# Side-chain edits in a minibinder against a MerR family protein

The target was a MerR helix-turn-helix family regulatory protein from *Rhodoblastus acidophilus*, or possibly one domain of it. Its site comprised a loop from Ala36 to Gly40, a helical face bearing Gln81, Leu84 and Asn85, and a long loop from Ile89 to Pro111.

Target sequence: MNAPLDIPKFSTADVANAAGIPVETLRTWVKRGDLALIHGTPDRFSPGVGRTRQFTLRRALNVVLTAELVRNNLSVKEASQAALNFTDIGEGVYDPSEDALTDESVPARDPGELFRDGETVLVVRFPKGGGRIEASVERLEDAVTTLFSRENKEFYSAFLVDLDAVHDRANSILNKYHV

Starting 94-residue minibinder: SRDELLRKLVRFILKQVMRIDAEVVEAAELEVRGDEVEFEIDGQKIVFTIEGFEDGRLRIEIEFENENGAFAVKLDLEFRIPEEYIFAPPRRRR

The predicted pose of the binder on its target:
């Protein structure tokens, strides 16, 4: 259960500080609608509706990762969409008879969390000739194995983001205010 | 039926993989059109497209359209049961 990730409790200033960007920059991203959002959770329905705007840890992690990707020359929209692969999408084993995503027999990753074993990376791939970037969350060993030896060479370039480091730094900064 | 399996799969992904509230997921009206499942959550249009299934892994593209624009993510799920149960479940005689 990821309820701790979905509790609104961080100010815009807290999140901007964790992301290493000016508060005004984050306010601009929010105002312009540059940050991608998947609706259907309390935080996902309408950030800032009602009381003072408060980010969940999940949204804060998305902003932190978005900022890192922007520093590596992605647009804000591209970066935020890529970051959703980590913050909002998990991985696991599907068993229709049990209707559960579990880690009992195969390691699983809840959205916004790291893999339980191995190192977690975001892989950003650039298609040949341009077009939409592709992002995925992978174990480092899998990413390295397939990055340059794929049968179908759809990509000339890619880069990796160390999600263990991003996740740990963001949590260290943010949780000291609210743990 | 296949359509019912796809709806169950999509609801599972929404609830467990994406952690969308169960009440919101169960209220959604999922329309199955071949390999696509289309629905709306809180004004957000969502389309799941089954892209393939091999080696026990199901590949899905999920498209979103809302006030922030249109975007997509790709999902690769490991399954414990034979892939034919997902796309064209055979009548098994054992």
């Amino acid at each position: 259960m990821n309820a701790p990730l979905d509790i609104p409790k961080f100010s815009t200033a807290d999140v901007a500080n964790a992301a290493g960007i000016p508060v005004e920059t984050l306010r601009t991203w929010v105002k312009r609608g540059d940050l991608a959002l998947i609706h259907g959770t309390p935080d996902r329905f309408s950030p800032g509706v009602g009381r003072t705007r408060q980010f969940t840890l999940r949204r804060a992690l998305n902003v932190v990762l978005t900022a890192e990707l922007v520093r590596n020359n992605l647009s804000v929209k591209e970066a935020s969409q890529a970051a959703l692969n980590f913050t909002d999408i998990g991985e696991g084993v599907y068993d229709p008879s049990e209707d559960a995503l579990t880690d009992e027999s195969v390691p699983a990753r809840d959205p916004g969390e790291l893999f339980r074993d191995g190192e977690t990376v975001l892989v950003v791939r650039f298609p040949k000739g341009g077009g939409r970037i592709e992002a995925s969350v992978e174990r480092l060993e899998d990413a390295v194995t397939t990055l340059f030896s794929r049968e179908n060479k759809e990509f000339y370039s890619a880069f990796l983001v160390d999600l263990d480091a991003v996740h740990d730094r963001a949590n260290s900064i943010l949780n000291k205010y609210h743990v | 039926s296949r359509d019912e399996l796809l709806r169950k799969l999509v609801r599972f992904i929404l609830k467990q993989v994406m952690r969308i509230d169960a009440e919101v997921v169960e209220a959604a009206e999922l329309e199955v059109r071949g390999d696509e499942v289309e629905f709306e959550i809180d004004g957000q249009k969502i389309v799941f497209t089954i892209e393939g299934f091999e080696d026990g892994r199901l590949r899905i593209e999920i498209e979103f359209e809302n006030e922030n624009g249109a975007f997509a993510v790709k999902l690769d799920l490991e399954f414990r049961i034979p892939e034919e149960y997902i796309f064209a479940p055979p009548r098994r005689r054992r």

All structures and binding changes came from computational prediction, and none was measured. Each design was made from, and compared with, the best so far, called the baseline. Edited positions belong to the binder, and the residues they contact belong to the target.

## V17I+Q44Y+D76V+E78F

Val17, in the first helix, bonded to the backbone of target Gly90. Among the strand residues, Gln44 hydrogen-bonded to His39, Asp76 grazed Glu91, and Glu78 paired with the Tyr94 backbone. The edits were evaluated for predicted binding, and the call was strongly unfavorable.

Ile17 kept its bond, but Tyr44 merely rested on His39, and Val76 and Phe78 made no lasting contact. Binder Asp42 also lost its bond to His39, so weaker anchoring on both loops was a likely cause.

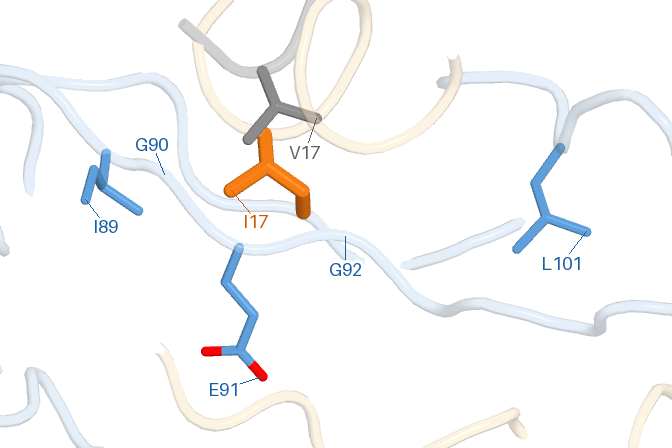
V17I near target Gly90 and Glu91, with the old side chain gray, the new one orange and target residues blue. Dashes in these pictures mark polar contacts in a single prediction; some don't hold up in repeat predictions, and the text doesn't count them.

## Q44F+F64Y+D76N

Gln44 held target His39, Phe64 on strand 4 lay against Ile38, and Asp76 brushed Glu91. Carrying these edits, the binder was predicted to bind far worse than the baseline.

The binder shifted. Tyr64 bonded to the Leu37 backbone, but Phe44 and Asn76 were disengaged. A phenyl ring cannot replace an amide's hydrogen bonds, which may have loosened the hold on His39.

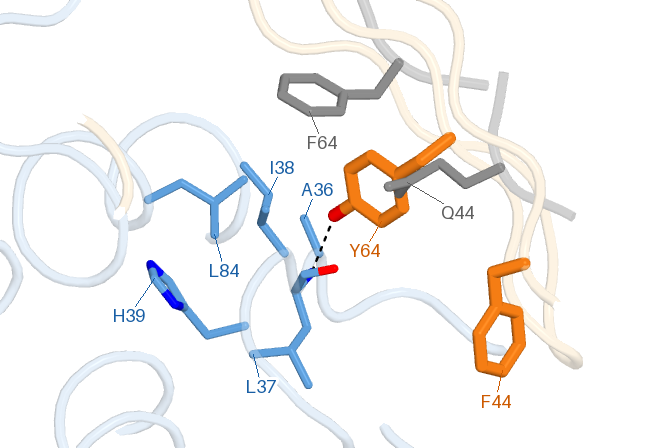
F64Y and Q44F near target Leu37, Ile38 and His39.

## L9F+Q16W+M18D+R80W

In the first helix, Leu9 touched target Tyr94, Gln16 skimmed Leu101, and Met18 lay against Ile38 and Ile89. Loop residue Arg80 paired with the Tyr94 backbone. The edited binder was modelled to engage the target far less tightly than the baseline.

No reliable pose emerged, leaving the new contacts unknown. Placing a carboxylate between two isoleucines was plausibly costly, although the three bulky additions could also have contributed.

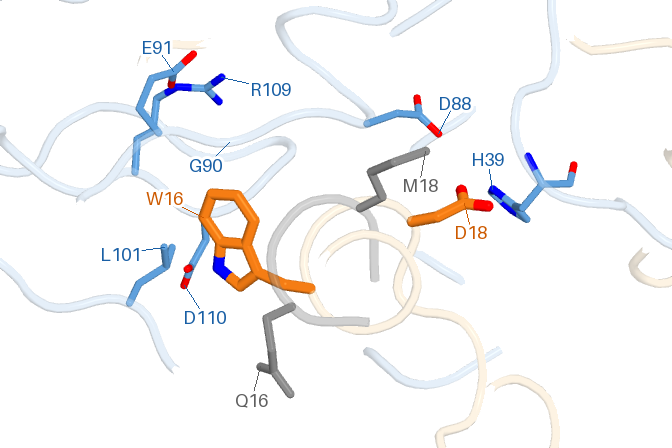
M18D and Q16W near target Asp88, Leu101 and Asp110.

## Q44Y+E78Y+R80Y

Gln44 bonded to target His39, while Glu78 and Arg80 lay along Val93 and bonded to the Tyr94 backbone. With three tyrosines introduced, the predicted verdict was impairment.

In a shifted pose, Tyr78 retained its backbone bond, but Tyr44 and Tyr80 made only glancing contacts. The rings apparently offered too little to replace the lost hydrogen bonds.

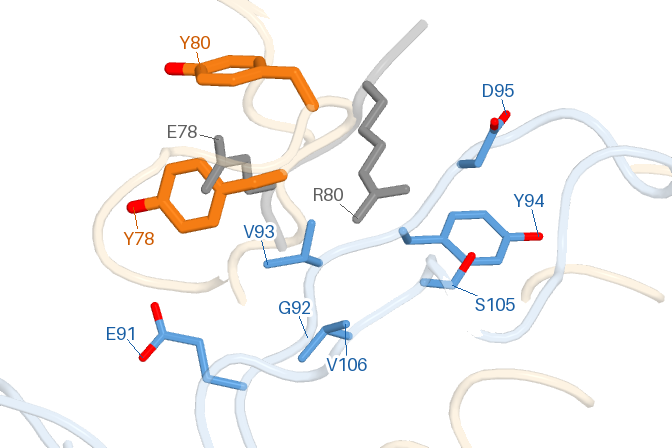
E78Y and R80Y near target Val93 and Tyr94.

## F12Y+Q16H+E26R+E83D

Phe12 rested on target Tyr94 and Leu101, which Gln16 barely reached. Glu26, in the second helix, and loop residue Glu83 had no stable partners. As a result of the edits, predicted affinity increased, and this design became the baseline.

Tyr12 hydrogen-bonded to the Val93 backbone, and His16 to those of Ala100 and Thr102. Arg26 and binder Val25 met Leu101, while Asp83 stayed free. Polar rings probably suited the loop's exposed backbone, and arginine its acidic character, but no edit was tested alone.

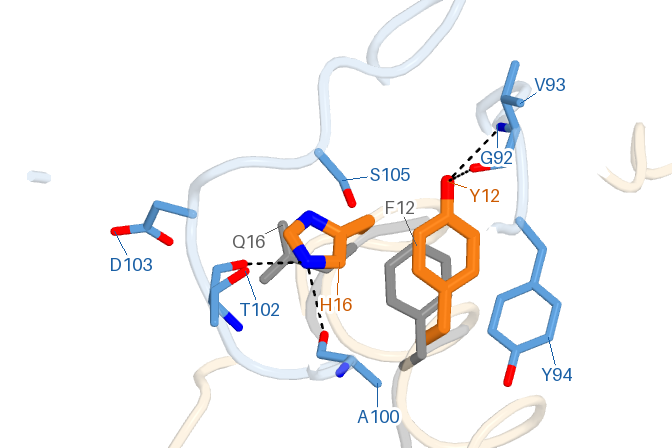
F12Y and Q16H near target Val93, Tyr94, Ala100 and Thr102.

## Q44L+E67I+F71R+L77M

Gln44 bonded to target Leu37 and His39, and loop residue Glu67 grazed His39. On strand 5, Phe71 sat among Ala36, Ile38, Gln81 and Leu84, while Leu77 touched Gly92 and Tyr94. Evaluation of these edits gave a strongly unfavorable binding prediction.

The pose moved, and Arg71 turned to Gly33, leaving a largely nonpolar patch ill suited to its charge. Leu44, Ile67 and Met77 touched little or nothing, probably compounding the loss.

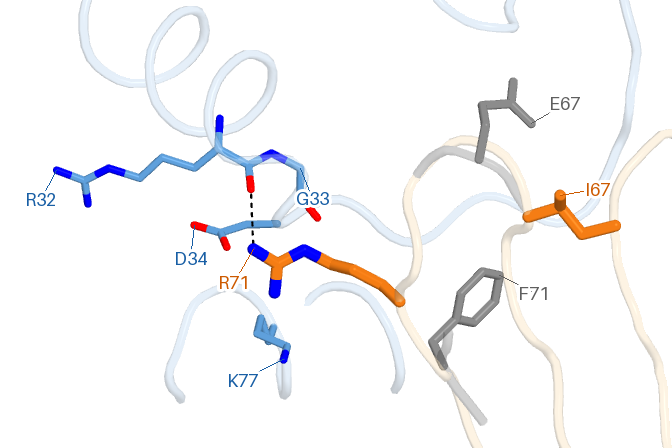
F71R and E67I near target Gly33 and Lys77, with the old binder superimposed on the new pose.

## V10A+M18L+A72P

Met18 bridged target Ile38 and Ile89, whereas helical Val10 and strand residue Ala72 had no persistent contact. With these edits, the binder was expected to bind much worse than the baseline.

The shorter Leu18 reached only Ile89, Pro72 touched Arg132, and Ala10 stayed away. The contacts hardly explained so large a drop; proline may have distorted the strand, or alanine loosened the core.

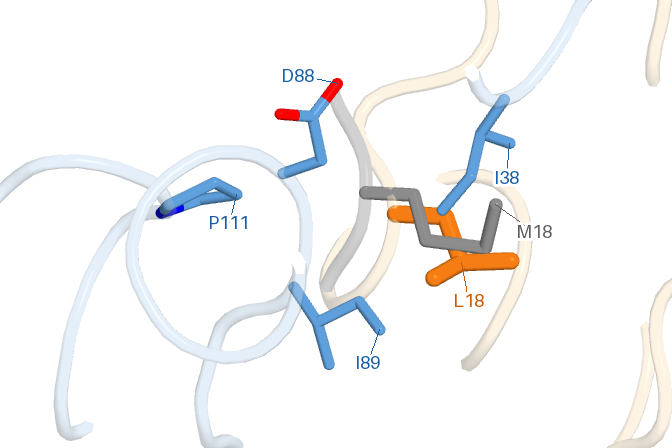
M18L near target Ile38 and Ile89.

## H16F+N66Y+L77R+F79W

His16 bonded to target Ala100 and Thr102, and Asn66, on strand 4, to His39. Leu77 and loop residue Phe79 both touched Tyr94. The binder bearing these edits was predicted to engage about as tightly as the baseline, which was retained.

The binder repositioned. Phe16 lay on Leu101, Tyr66 and Arg77 bonded to the backbones of Leu35 and Gly90 respectively, and Trp79 disengaged. Gains seemingly offset losses, suggesting that the His16 bonds were replaceable.

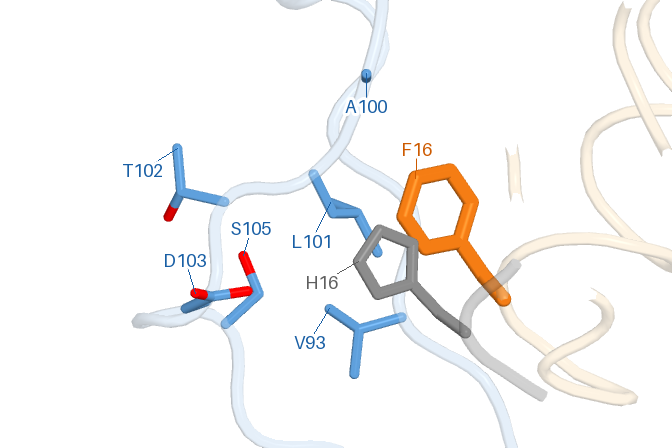
H16F near target Ala100, Leu101 and Thr102.

## M18W+D42H+V73R

Met18 spanned target Ile38 and Ile89, loop residue Asp42 bonded through its backbone to His39, and Val73 on strand 5 touched Asn85. Once the edits were introduced, the computed verdict was severe impairment.

Trp18 kept both isoleucines, His42 met Leu37, and Arg73 bonded to Asn85 and paired with Glu91 but approached the like-charged Arg109. The added bulk probably drove the accompanying shift, which broke the bonds from binder Tyr12 and Val17 to the long loop.

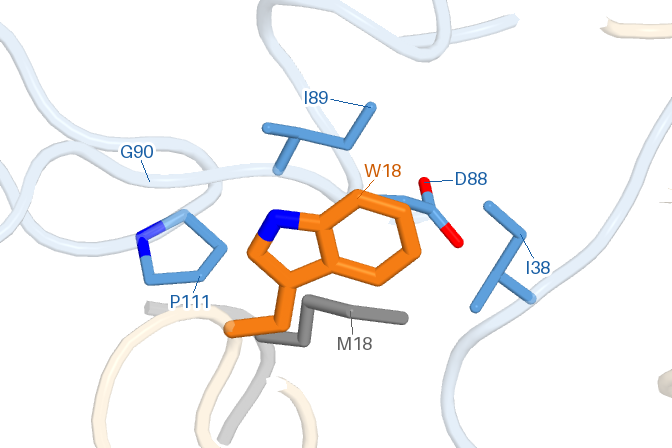
M18W near target Ile38 and Ile89.

## K8Y+Y12W+E67K

Lys8, in the first helix, brushed target Tyr94, Pro96 and Ala100. Tyr12 bonded to Val93, and Glu67 grazed His39. Following these edits, predicted affinity decreased.

Tyr8 and Trp12 both bonded to the Ala100 backbone, and Lys67 had no partner. The Val93 bond disappeared, and binder Val25 and Arg26 left Leu101, perhaps because the larger rings rearranged the loop.

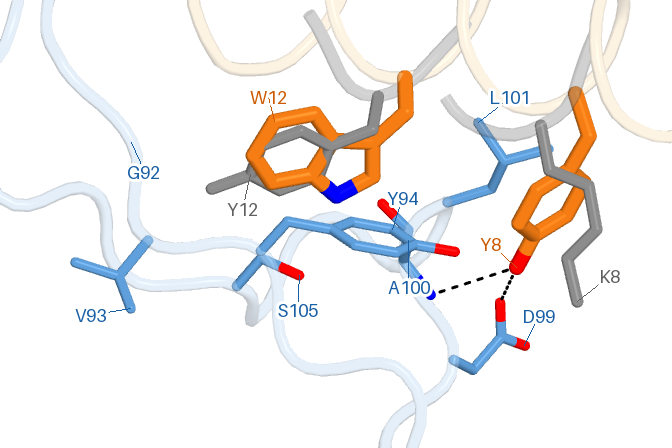
Y12W and K8Y near target Val93, Tyr94, Ala100 and Leu101.

## V25I+F79L+I81N

Val25 touched target Leu101, Phe79 touched Tyr94, and loop residue Ile81 had no regular partner. When the edits were evaluated, the predicted call was favorable, and they were carried into the baseline.

Ile25 and Leu79 kept the same partners, Asn81 brushed Asp95, and binder Tyr12 gained contact with Ala100. These small changes did not fully explain the gain; a closer fit and less exposed hydrophobic surface were possible reasons.

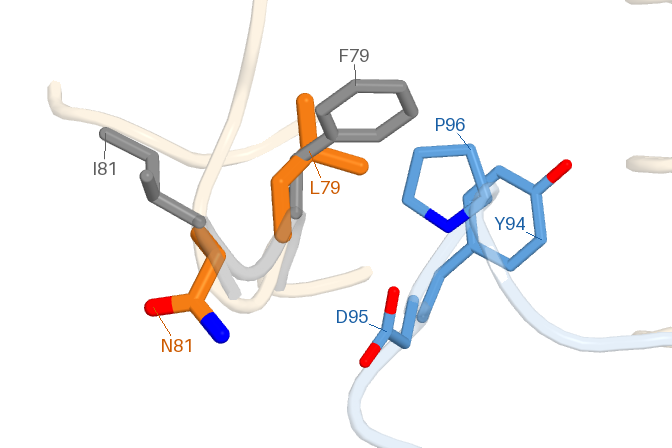
F79L and I81N near target Tyr94, Asp95 and Pro96.

## Y12F+F71L+V73A+E78Q

Tyr12 bonded to target Val93, Phe71 occupied the patch around Ile38 and Leu84, Val73 touched Ile89, and Glu78 paired with Tyr94. Carrying these edits, the binder was modelled to bind worse than the baseline.

Lacking a hydroxyl, Phe12 lost the Val93 bond. Leu71 kept only Ala36, and Ala73 barely reached the target. Gln78 added a backbone bond to Gly92, which apparently could not compensate.

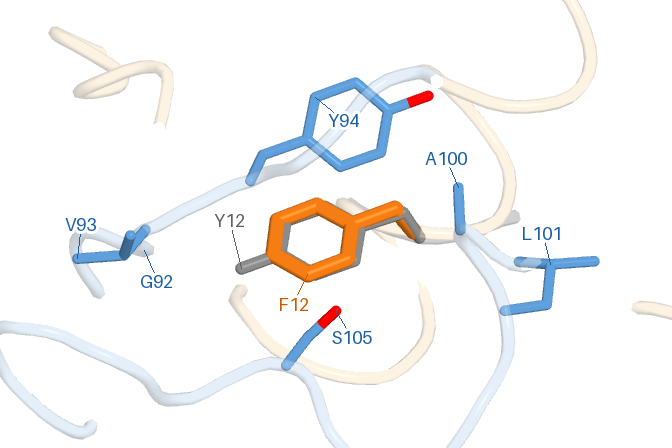
Y12F near target Gly92, Val93 and Tyr94.

## L9S+F71L+R92F

Leu9 lay against target Tyr94, Phe71 filled its patch, and Arg92, in the binder's tail, was free. The resulting binder was predicted to engage less tightly than the baseline.

Ser9 added a hydrogen bond to Tyr94, and Phe92 remained free. Leu71 touched Ala36 and Gln81 but again missed Ile38 and Leu84, suggesting that leucine was too small for the patch.

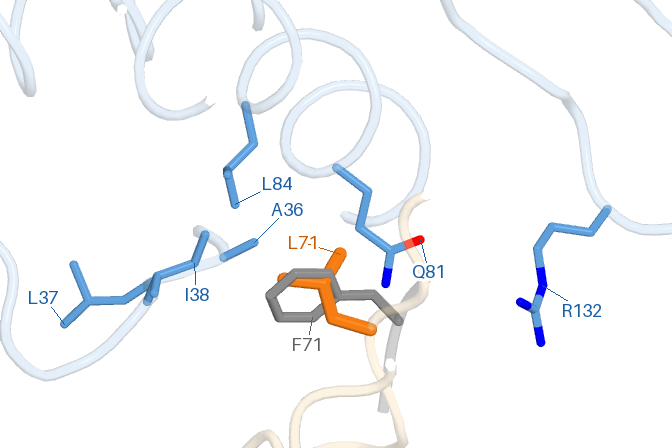
F71L near target Ala36, Ile38, Gln81 and Leu84.

## K8W+D42Q+V73H+Y85H

Lys8 bonded to the backbone of target Pro96, on which loop residue Tyr85 rested. Asp42 bonded to His39, and Val73 touched Ile89. With the edits in place, the predicted verdict was a large impairment.

Trp8 spread over Pro96, Ser97 and Ala100, Gln42 bonded to Gly40, His73 bonded to Asn85, and His85 disengaged. The pose shifted and binder Leu9 lost Tyr94, so the new contacts probably came at the expense of established ones.

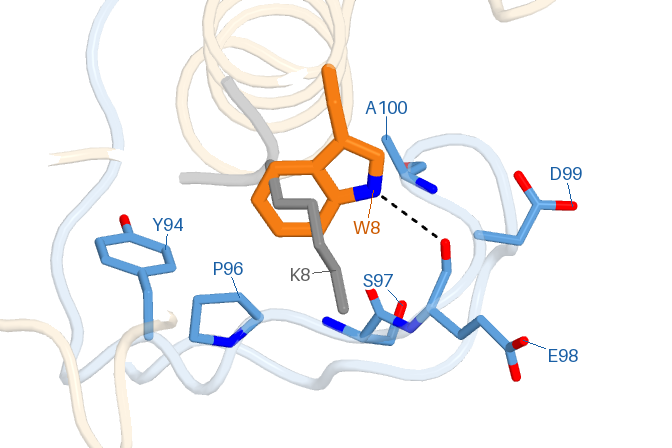
K8W near target Pro96, Ser97, Glu98 and Ala100.

## K8R+Y12W+F64Y+F71N

Lys8 and Tyr12 bonded to target Pro96 and Val93 respectively, while Phe64 and Phe71 shared Ile38. As a result of these edits, computed affinity fell sharply.

Arg8 added a bond to Glu98, but Trp12 packed without the Val93 bond. Asn71 held only Gln81, with Tyr64 covering the vacated patch. Binder Asp42 and Asn66 both lost their His39 bonds, which may have outweighed the gains.

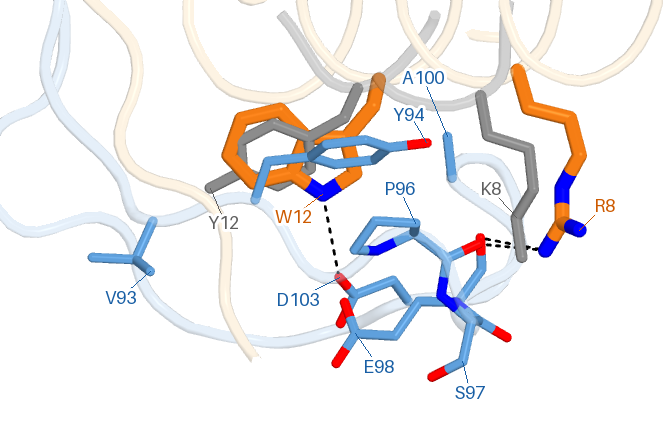
Y12W and K8R near target Val93, Tyr94, Pro96 and Glu98.

## Y12R+R26E+F71L

Tyr12 lay along target Gly92 to Tyr94, Arg26 touched Leu101, and Phe71 covered Ile38 and Leu84. Assessed for predicted binding, these edits were strongly unfavorable.

Arg12 reached only Leu101, Leu71 only Gln81, and Glu26 nothing. Removing both rings probably weakened two separate anchors, and the acidic loop may have repelled the glutamate.

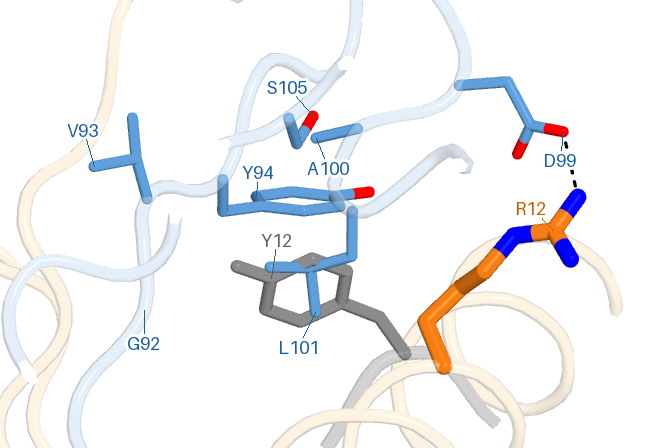
Y12R near target Val93, Tyr94 and Leu101.

## K8Q+E78M+L79V

Lys8 bonded to target Pro96, while Glu78 and Leu79 engaged Tyr94. Carrying these edits, the binder was expected to bind much like the baseline, which remained unchanged.

Gln8 bonded to the Ala100 backbone instead, and Val79 moved to Pro96. Met78 preserved the Val93 contact and Tyr94 backbone pairing, suggesting that position 78 did not need a charge.

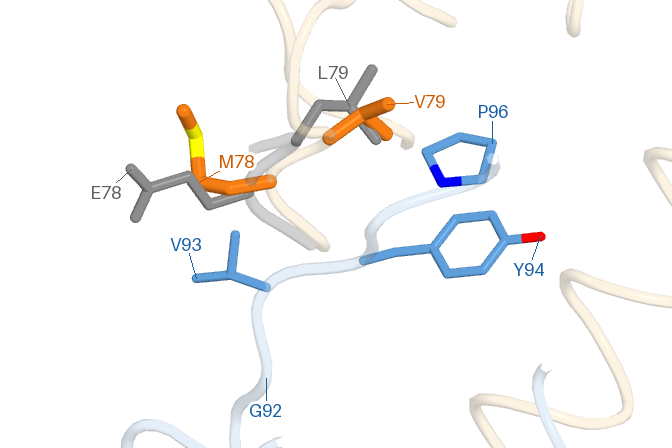
E78M and L79V near target Val93, Tyr94 and Pro96.

## What the predictions favored

The best design combined F12Y+Q16H+E26R+E83D with V25I+F79L+I81N. It was predicted to bind far better than the starting binder, with a confidently modelled interface.

Final sequence: SRDELLRKLVRYILKHVMRIDAEVIRAAELEVRGDEVEFEIDGQKIVFTIEGFEDGRLRIEIEFENENGAFAVKLDLELRNPDEYIFAPPRRRR

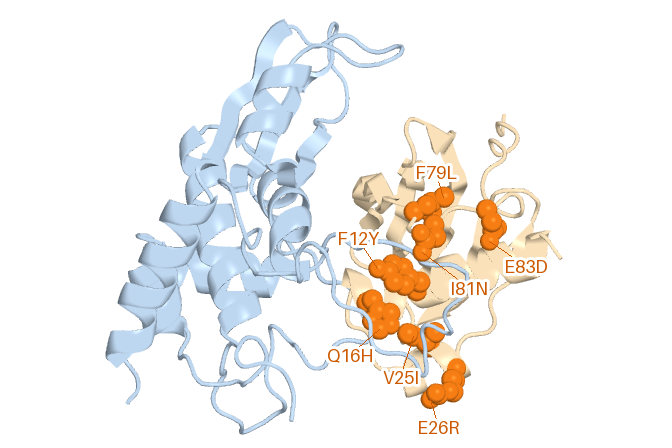
The final complex, with the target pale blue, the binder pale orange and side chains that differ from the start as orange spheres.

Because edits came in groups, each preference is an inference. On the target's long loop, the predictions favored tyrosine at binder position 12, packing on Tyr94 and bonding to Val93, with Ile25 and Arg26 against Leu101. Backbone bonds from positions 17, 78 and 80 supported this hold, and Arg19 paired with target Asp110. Positions 8, 16, 78 and 79 tolerated some substitutions.

Around target Ile38, the predictions favored the long, flexible Met18 and aromatic Phe64 and Phe71, beside polar Gln44 and the Asp42 backbone bonding to His39. They disfavored smaller or charged residues at 71, hydrophobic or aromatic residues at 44, bulky residues at 73, and replacement of Tyr12 or Met18. New contacts brought no predicted benefit when they displaced the binder from its hold on these two loops.